Nanobody substitutions at a helical site on an Hpt domain

Let's begin with an aspartate. It sits on a helix between another aspartate and a valine, just where a run of charged side chains meets a nonpolar one. It belongs to our target, an Hpt domain-containing protein from Rhodobacterales.

Here is the target sequence: MIDWDRVTRLRDDVGEDAFAEVKDMFVVETERVLSQFAAGGSGQWEEDFHSLKSSALNMGFEEVARLCQDAELRARTGAAGPADAAAVTASFKASMAAFEQGLAP

And here is the starting binder, a nanobody: QVQLVETGGGLVQPGGSLRLSCTASGYTFDIAIENWVRQAPGKGLEWLSGIRLANGNIYYVDSVKGRFTISRDNAKNTLYLQMNSLQPDDTAVYFCAREYEFLGRILKTYWGQGTQVTVSS

Modelled complex:
């Protein structure tokens, strides 16, 4: 679900203040894309899943990244849809809960 | 905290070569972009070359293409700049910089203290 080695390395490299910014930026951007999914999508499933995959990999959200990868590949053939969006949304919510709990030292 | 230390500067004759090194402390994260930047006497900063660590993509400003080569040794956490065919207007203080980028924004930039390169007869 979360790659904690990657999270720890990111925090050590950028420092606590920049890490807090990265976390806030990630949440804001991810929730923006997820709200587009809830509204029926942006019409650009492949780009949306690709963007989320990249952000999730950087933040150590490895399950979200895997689901986005699968959805991106399906989008290339026109096979991605609401089920993929729902799976990513559910994974993000669960992963975010685990992430917040794990940050509490 | 990341610390960057440049070495390899010095005095060379026109047409000569130098290899600059930049050793970073700590762990390297793949959202980093590592760069070489120079400042000639009385001038502003000039970006020369960069390498994006996530995918290894390498970039150069046009004025140094073919003469300068950026590379990295991941095991030593060291960035290099091979400079060939040096001319007097390459004289500058050369800095390495590590930028952390997320969602198109630069979050943090670490700078070395710089190393002097002087190209003169």
């Amino acid at each position: 679900m979360i790659d904690w080695d990657r999270v720890t390395r990111l925090r050590d490299d950028v420092g606590e203040d920049a890490f807090a910014e990265v976390k806030d930026m990630f949440v804001v951007e991810t929730e923006r894309v997820l709200s587009q999914f809830a509204a029926g999508g942006s019409g650009q499933w492949e780009e949306d899943f690709h963007s989320l995959k990249s952000s999730a990999l950087n933040m150590g959200f490895e399950e979200v990244a895997r689901l986005c990868q699968d959805a991106e590949l399906r989008a290339r053939t026109g096979a991605a849809g609401p089920a993929d969006a729902a799976a990513v949304t559910a994974s993000f919510k669960a992963s975010m809960a685990a992430f917040e709990q794990g940050l509490a030292p | 905290q990341v610390q960057l230390v440049e070495t390899g500067g010095g005095l060379v004759q026109p047409g000569g070569s130098l290899r600059l090194s930049c050793t970073a402390s700590g762990y390297t994260f793949d959202i980093a972009i590592e760069n070489w930047v120079r400042q000639a006497p009385g001038k502003g900063l000039e970006w020369l070359s960069g390498i994006r660590l996530a995918n290894g993509n390498i970039y150069y400003v046009d004025s140094v293409k073919g003469r300068f080569t950026i590379s990295r040794d991941n095991a030593k956490n060291t960035l290099y700049l091979q400079m060939n065919s040096l001319q007097p207007d390459d004289t500058a203080v050369y800095f390495c910089a590590r930028e952390y980028e997320f969602l198109g924004r630069i979050l943090k930039t670490y700078w070395g203290q710089g190393t002097q390169v002087t190209v003169s007869s």

Every structure and binding outcome I describe is a computational prediction, not a measurement. Residues are numbered sequentially along each chain, without an antibody numbering scheme, which makes our aspartate the target's D13. We will rank a series of candidates, each carrying a substitution in the best design so far, which I call the parent sequence.

We start in the binder's CDR3 loop with L103->K. What this does to predicted binding, relative to the parent sequence, is essentially nothing. The starting design has no reliable placement on the target, and exchanging leucine for a long, positively charged lysine doesn't give it one. We keep leucine.

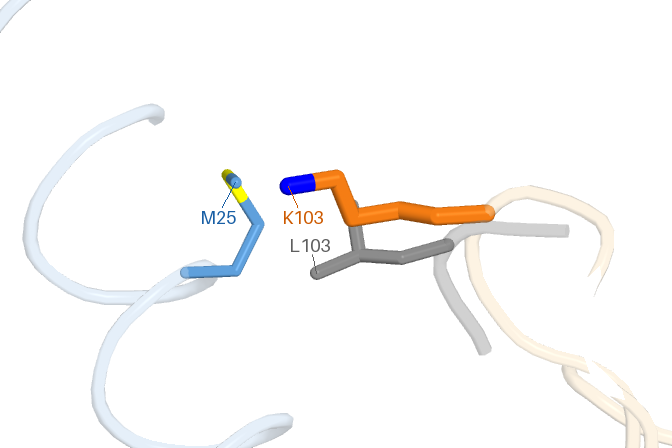
L103->K near target M25, with the old binder laid onto the new pose, the old side chain in gray, the new one in orange and target residues in blue. Dashes in these pictures mark polar contacts in a single prediction; the text follows the consensus of the predictions, so the two can differ.

In the binder's CDR1 loop, if I had to sum up the prediction for Y27->E in a word, it'd be neutral. An aromatic ring gives way to a negative charge, but the complex is uncertain both before and after, so I have no contacts to interpret. Tyrosine stays.

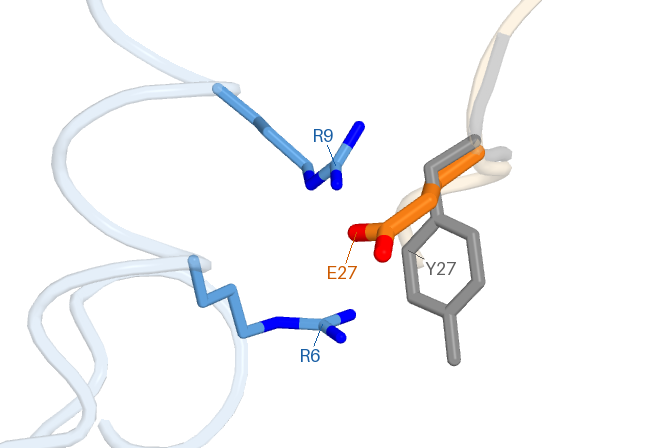
Y27->E beside target R6 and R9, with the old binder laid onto the new pose.

If L103->V goes ahead in CDR3, the parent sequence is expected to be the better binder. Valine is shorter than leucine or lysine and branches next to the backbone, so it may lose reach or constrain the loop. That is only a guess, since neither design docks convincingly, and we leave valine behind.

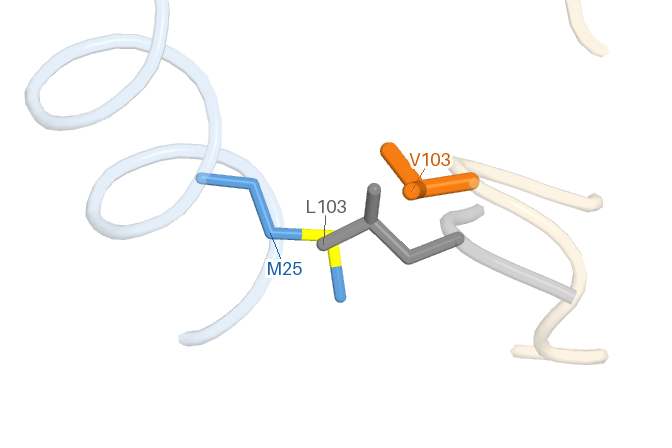
L103->V near target M25, with the old binder superimposed on the new pose.

Next the binder is changed by L107->Y, also in CDR3. What follows for predicted binding is impairment. Tyrosine brings a large, rigid ring that may be too bulky here, although there is no dependable geometry to check that against. The parent sequence is unchanged.

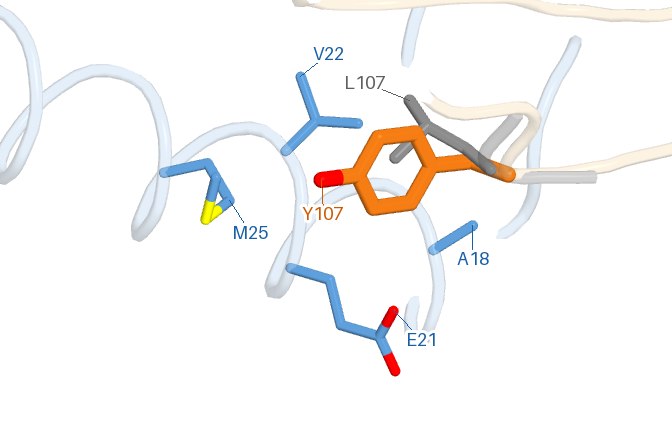
L107->Y with target A18, E21, V22 and M25.

What F102->L does to modelled binding is leave it about as it is. This CDR3 side chain loses its ring but stays hydrophobic. A tie between designs that both lack a settled position tells us little about what the ring can do, and phenylalanine remains.

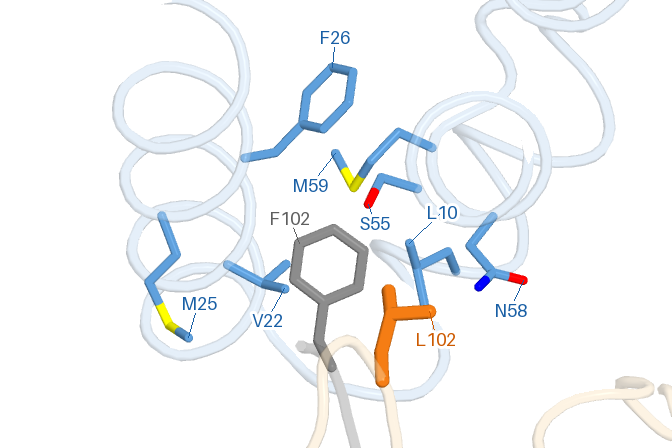
F102->L among target L10, V22, M25, F26, S55, N58 and M59.

In models of the complex, the CDR1 candidate F29->H binds more favorably than the parent sequence. We now have a credible pose, with the binder's H29 lying against target R6, R9, L10 and N58. Histidine keeps a flat ring but adds nitrogen atoms, and I infer that this suits a mostly polar neighborhood better than phenylalanine does. We carry H29 forward.

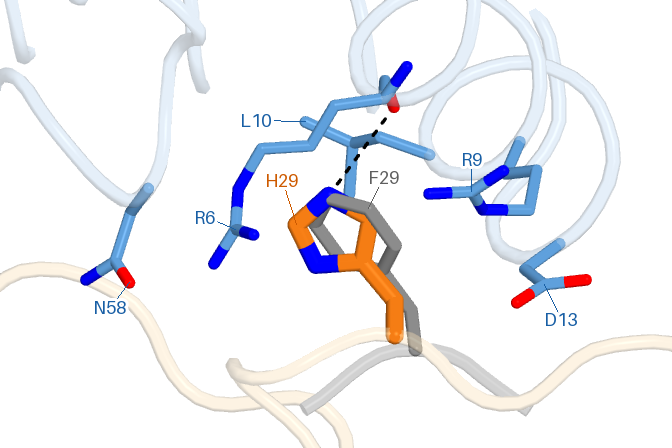
F29->H with target R6, R9, L10, D13 and N58.

Back in CDR3, what F102->R does to predicted binding is reduce it sharply. In the parent sequence, the binder's F102 nestles among target V22, M25, F26, S55, N58 and M59, and with arginine the pose is no longer trustworthy. That patch is largely hydrophobic, so the likely problem is the cost of taking a charged group out of water to put it there. We keep phenylalanine.

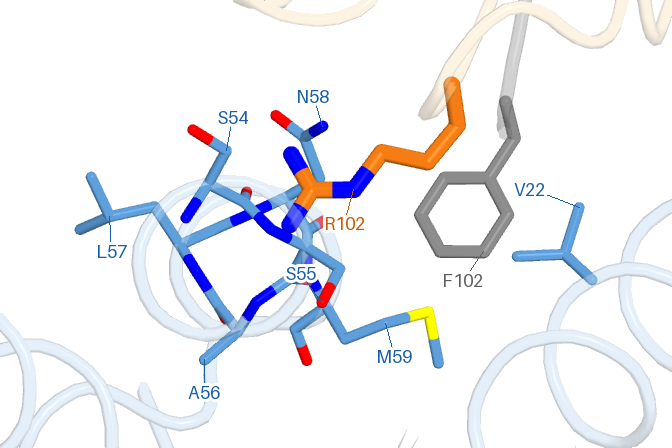
F102->R laid onto the earlier design's pose, with target V22, S54, S55, A56, L57, N58 and M59.

My word for the computed effect of T28->V, in CDR1, is neutral. Neither threonine nor the similarly shaped, nonpolar valine holds a consistent contact with the target. Elsewhere, binder V2 comes against target D13, while binder R105 leaves target E21. Those shifts bring no net advantage, and the substitution is not adopted.

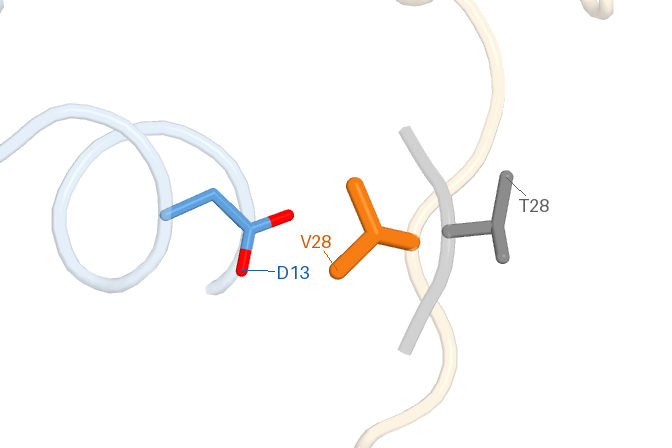
T28->V near target D13.

If we make Y27->F next door, the candidate is predicted to roughly match the parent sequence. The binder's tyrosine rests on target R9, whereas phenylalanine, lacking the hydroxyl, only grazes target D13. Meanwhile binder T28 takes up the packing against R9 and hydrogen-bonds to D13 through both backbone and side chain. The neighbor seems to compensate, and we stay with tyrosine.

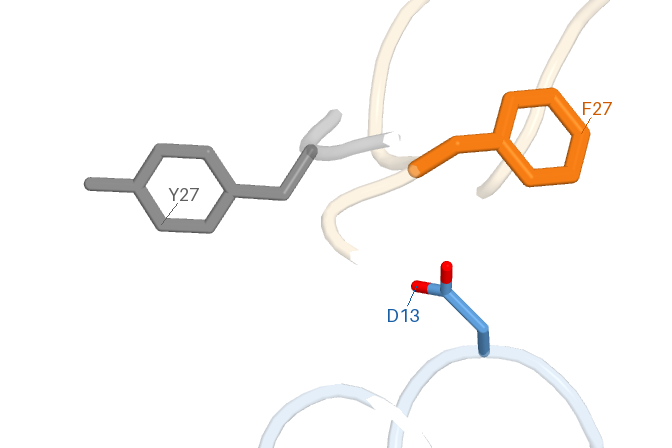
Y27->F near target D13, with the old binder laid onto the new pose.

Now CDR3 is changed by L103->Q, and what follows is weaker predicted binding. Leucine lies against target M25 and E29, while glutamine keeps only M25. The losses spread, as binder F102 parts from target S55 and M59, and binder H29 from target R9. Perhaps position 103 needs a good length of hydrocarbon, which leucine and lysine offer more than valine or glutamine do, although lysine and valine are judged in a different background. Leucine stays.

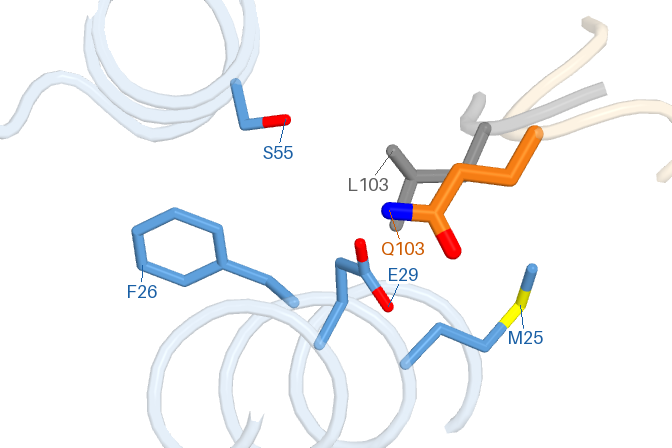
L103->Q with target M25, F26, E29 and S55.

What Y100->M does to computed binding is weaken it. This CDR3 tyrosine packs against target D13 and V14 and also forms a hydrogen bond to D13. Methionine has neither a ring nor a hydrogen-bond donor in its side chain, which may be why the candidate cannot be placed with confidence. We keep tyrosine.

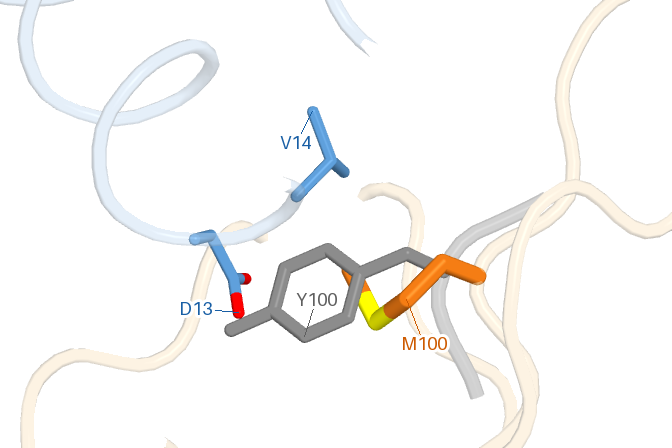
Y100->M with target D13 and V14.

In the modelled complex, the I31->H candidate binds less favorably than the parent sequence. Isoleucine, in CDR1, touches target L10 and N58, and with histidine the binder's placement becomes uncertain. A polar ring is plausibly a poor replacement for an aliphatic side chain resting on a leucine. Isoleucine is retained.

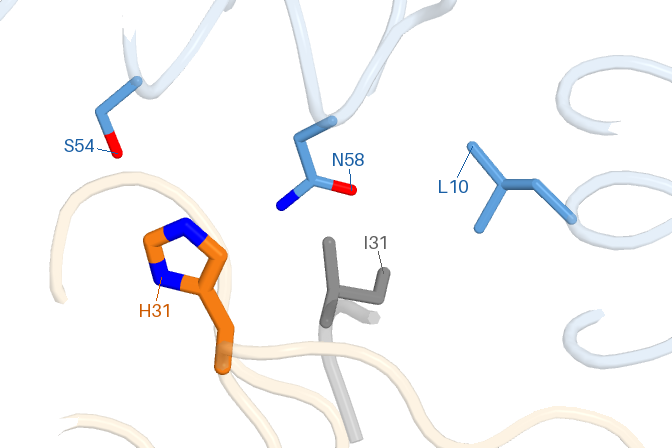
I31->H with target L10, S54 and N58.

What the CDR3 substitution L107->V does to predicted binding is improve it greatly. Both side chains sit on target V22, so the direct contact doesn't explain the gain. Around them, binder V2 picks up target D13 and binder K108 picks up target V14, while binder R105 loses target E21. Since tyrosine fares worse than leucine here and valine better, I suspect a compact side chain lets the surrounding surfaces settle together. V107 joins H29 in the parent sequence.

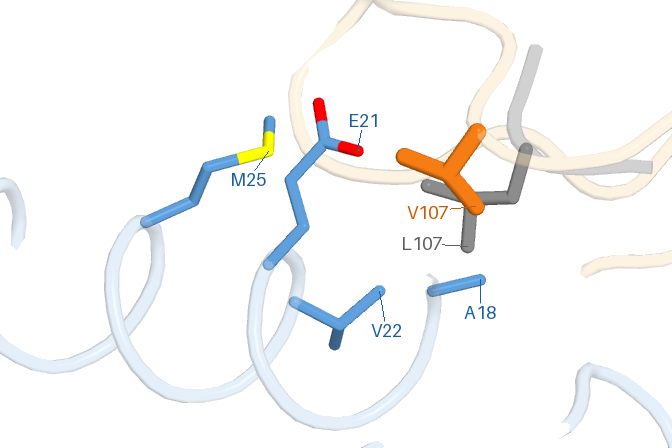
L107->V with target A18, E21, V22 and M25.

If I had to sum up the prediction for Y100->P, it'd be far worse. Tyrosine's hydrogen bond to target D13 and its packing on D13 and V14 give way to a complex with no dependable arrangement. Like methionine, proline lacks the aromatic ring and the hydroxyl, and it also restricts the backbone, which could distort CDR3. Tyrosine stays again.

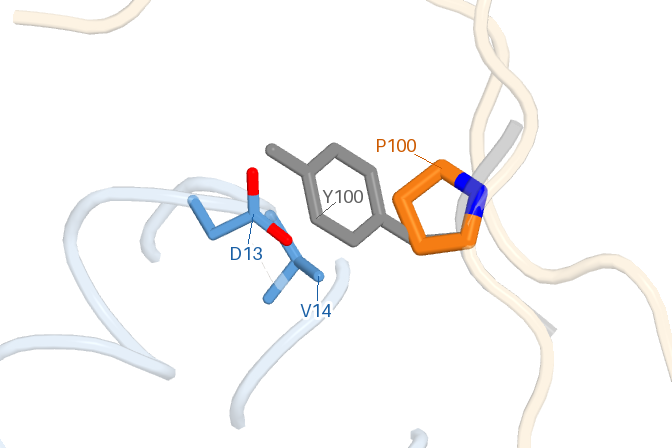
Y100->P with target D13 and V14.

If H29->L goes ahead in CDR1, the parent sequence is expected to remain the better binder. In this background histidine contacts only target L10, whereas leucine reaches target R6, R9, L10 and D13. So touching more of the target is no guarantee of a better result. Leucine and phenylalanine both trail histidine, perhaps because they put purely nonpolar surface beside charged groups. We keep histidine.

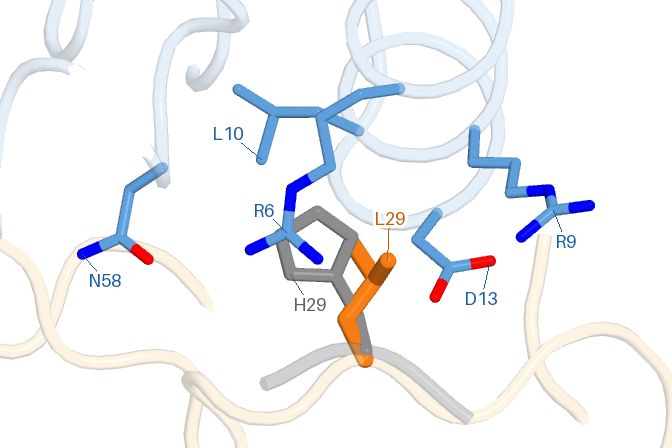
H29->L with target R6, R9, L10, D13 and N58.

The binder is next changed by I31->F, and the predicted consequence is impaired binding. Phenylalanine meets target L10 and N58 just as isoleucine does, so the contact partners offer no explanation. With histidine also faring worse, this CDR1 position may accommodate a branched aliphatic shape better than a flat ring. Isoleucine remains.

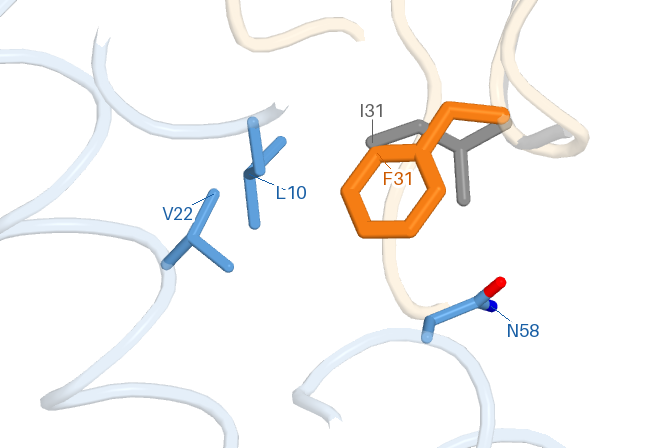
I31->F with target L10, V22 and N58.

What T28->V does to predicted binding, now in the parent sequence carrying V107, is strengthen it. Threonine only brushes target R9 and D13. Valine packs against target R9, L10 and D13, and its backbone forms a hydrogen bond to D13. Replacing a hydroxyl with a methyl plausibly suits L10 and the hydrocarbon stem of R9. Recall that the same substitution is neutral when the binder has L107, which suggests that V107 helps position CDR1 where valine can be useful. We carry V28 forward.

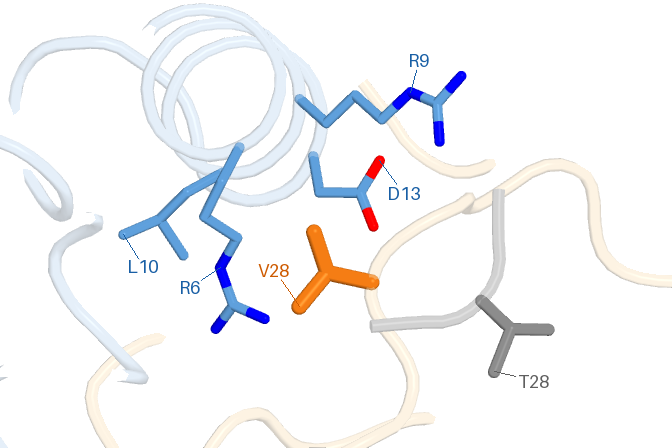
T28->V with target R6, R9, L10 and D13.

In the computed complex, the G26->S candidate binds about as favorably as the parent sequence. Glycine and serine both make only glancing contact with target D13, so the added hydroxyl appears to find little to do at this edge of CDR1. We keep glycine.

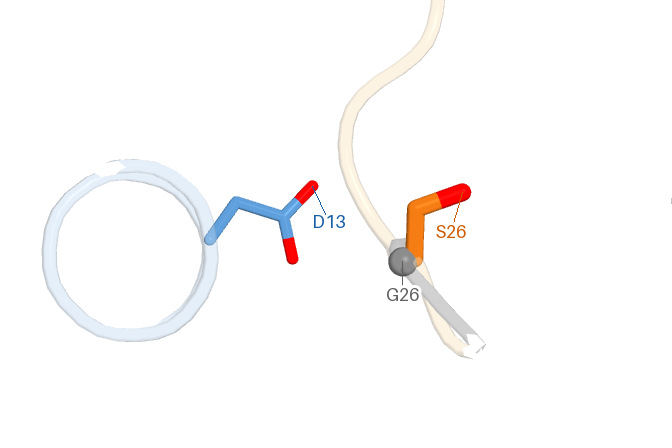
G26->S near target D13.

The best design overall therefore combines T28->V, F29->H and L107->V. It is predicted to bind far better than the starting nanobody, and its interface is modelled with confidence.

Here is its sequence: QVQLVETGGGLVQPGGSLRLSCTASGYVHDIAIENWVRQAPGKGLEWLSGIRLANGNIYYVDSVKGRFTISRDNAKNTLYLQMNSLQPDDTAVYFCAREYEFLGRIVKTYWGQGTQVTVSS

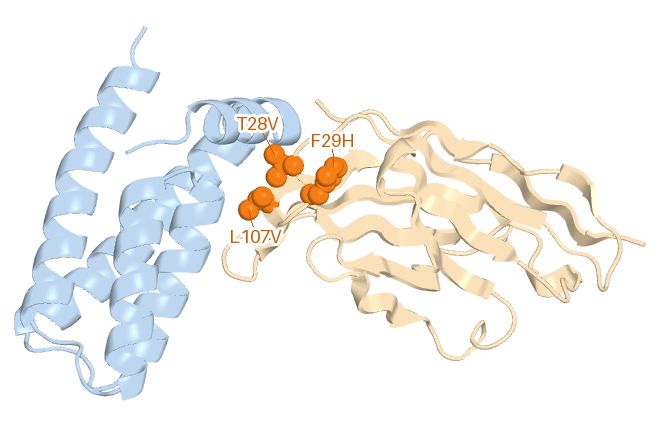
The whole final complex, with the target in pale blue, the binder in pale orange and the side chains that differ from the start as orange spheres.

So what does this target want? The predictions favor a binder that surrounds our aspartate, D13, with hydrogen bonds and close packing. In the final model, binder Y100 and the backbones of binder Y27 and V28 hydrogen-bond to it, binder Y110 bonds to its backbone, and binder V2 rests against it. Nearby, binder D30 forms a salt bridge with target R6, and binder K108 lies on target V14 and A18, though no candidate tests those positions.

The predictions also favor hydrophobic cover for the patch around target V22, M25, F26 and M59. On the binder, that means phenylalanine at 102, leucine at 103 and a compact valine at 107. In CDR1 they favor valine at 28 once V107 is present, histidine at 29, even though it holds no steady contact in the final model, and isoleucine at 31. Positions 26 and 27 tolerate the substitutions tried. What the models advise against is arginine at 102, giving up the tyrosine at 100, valine or glutamine at 103, a purely nonpolar side chain at 29, and rings at 31 or 107.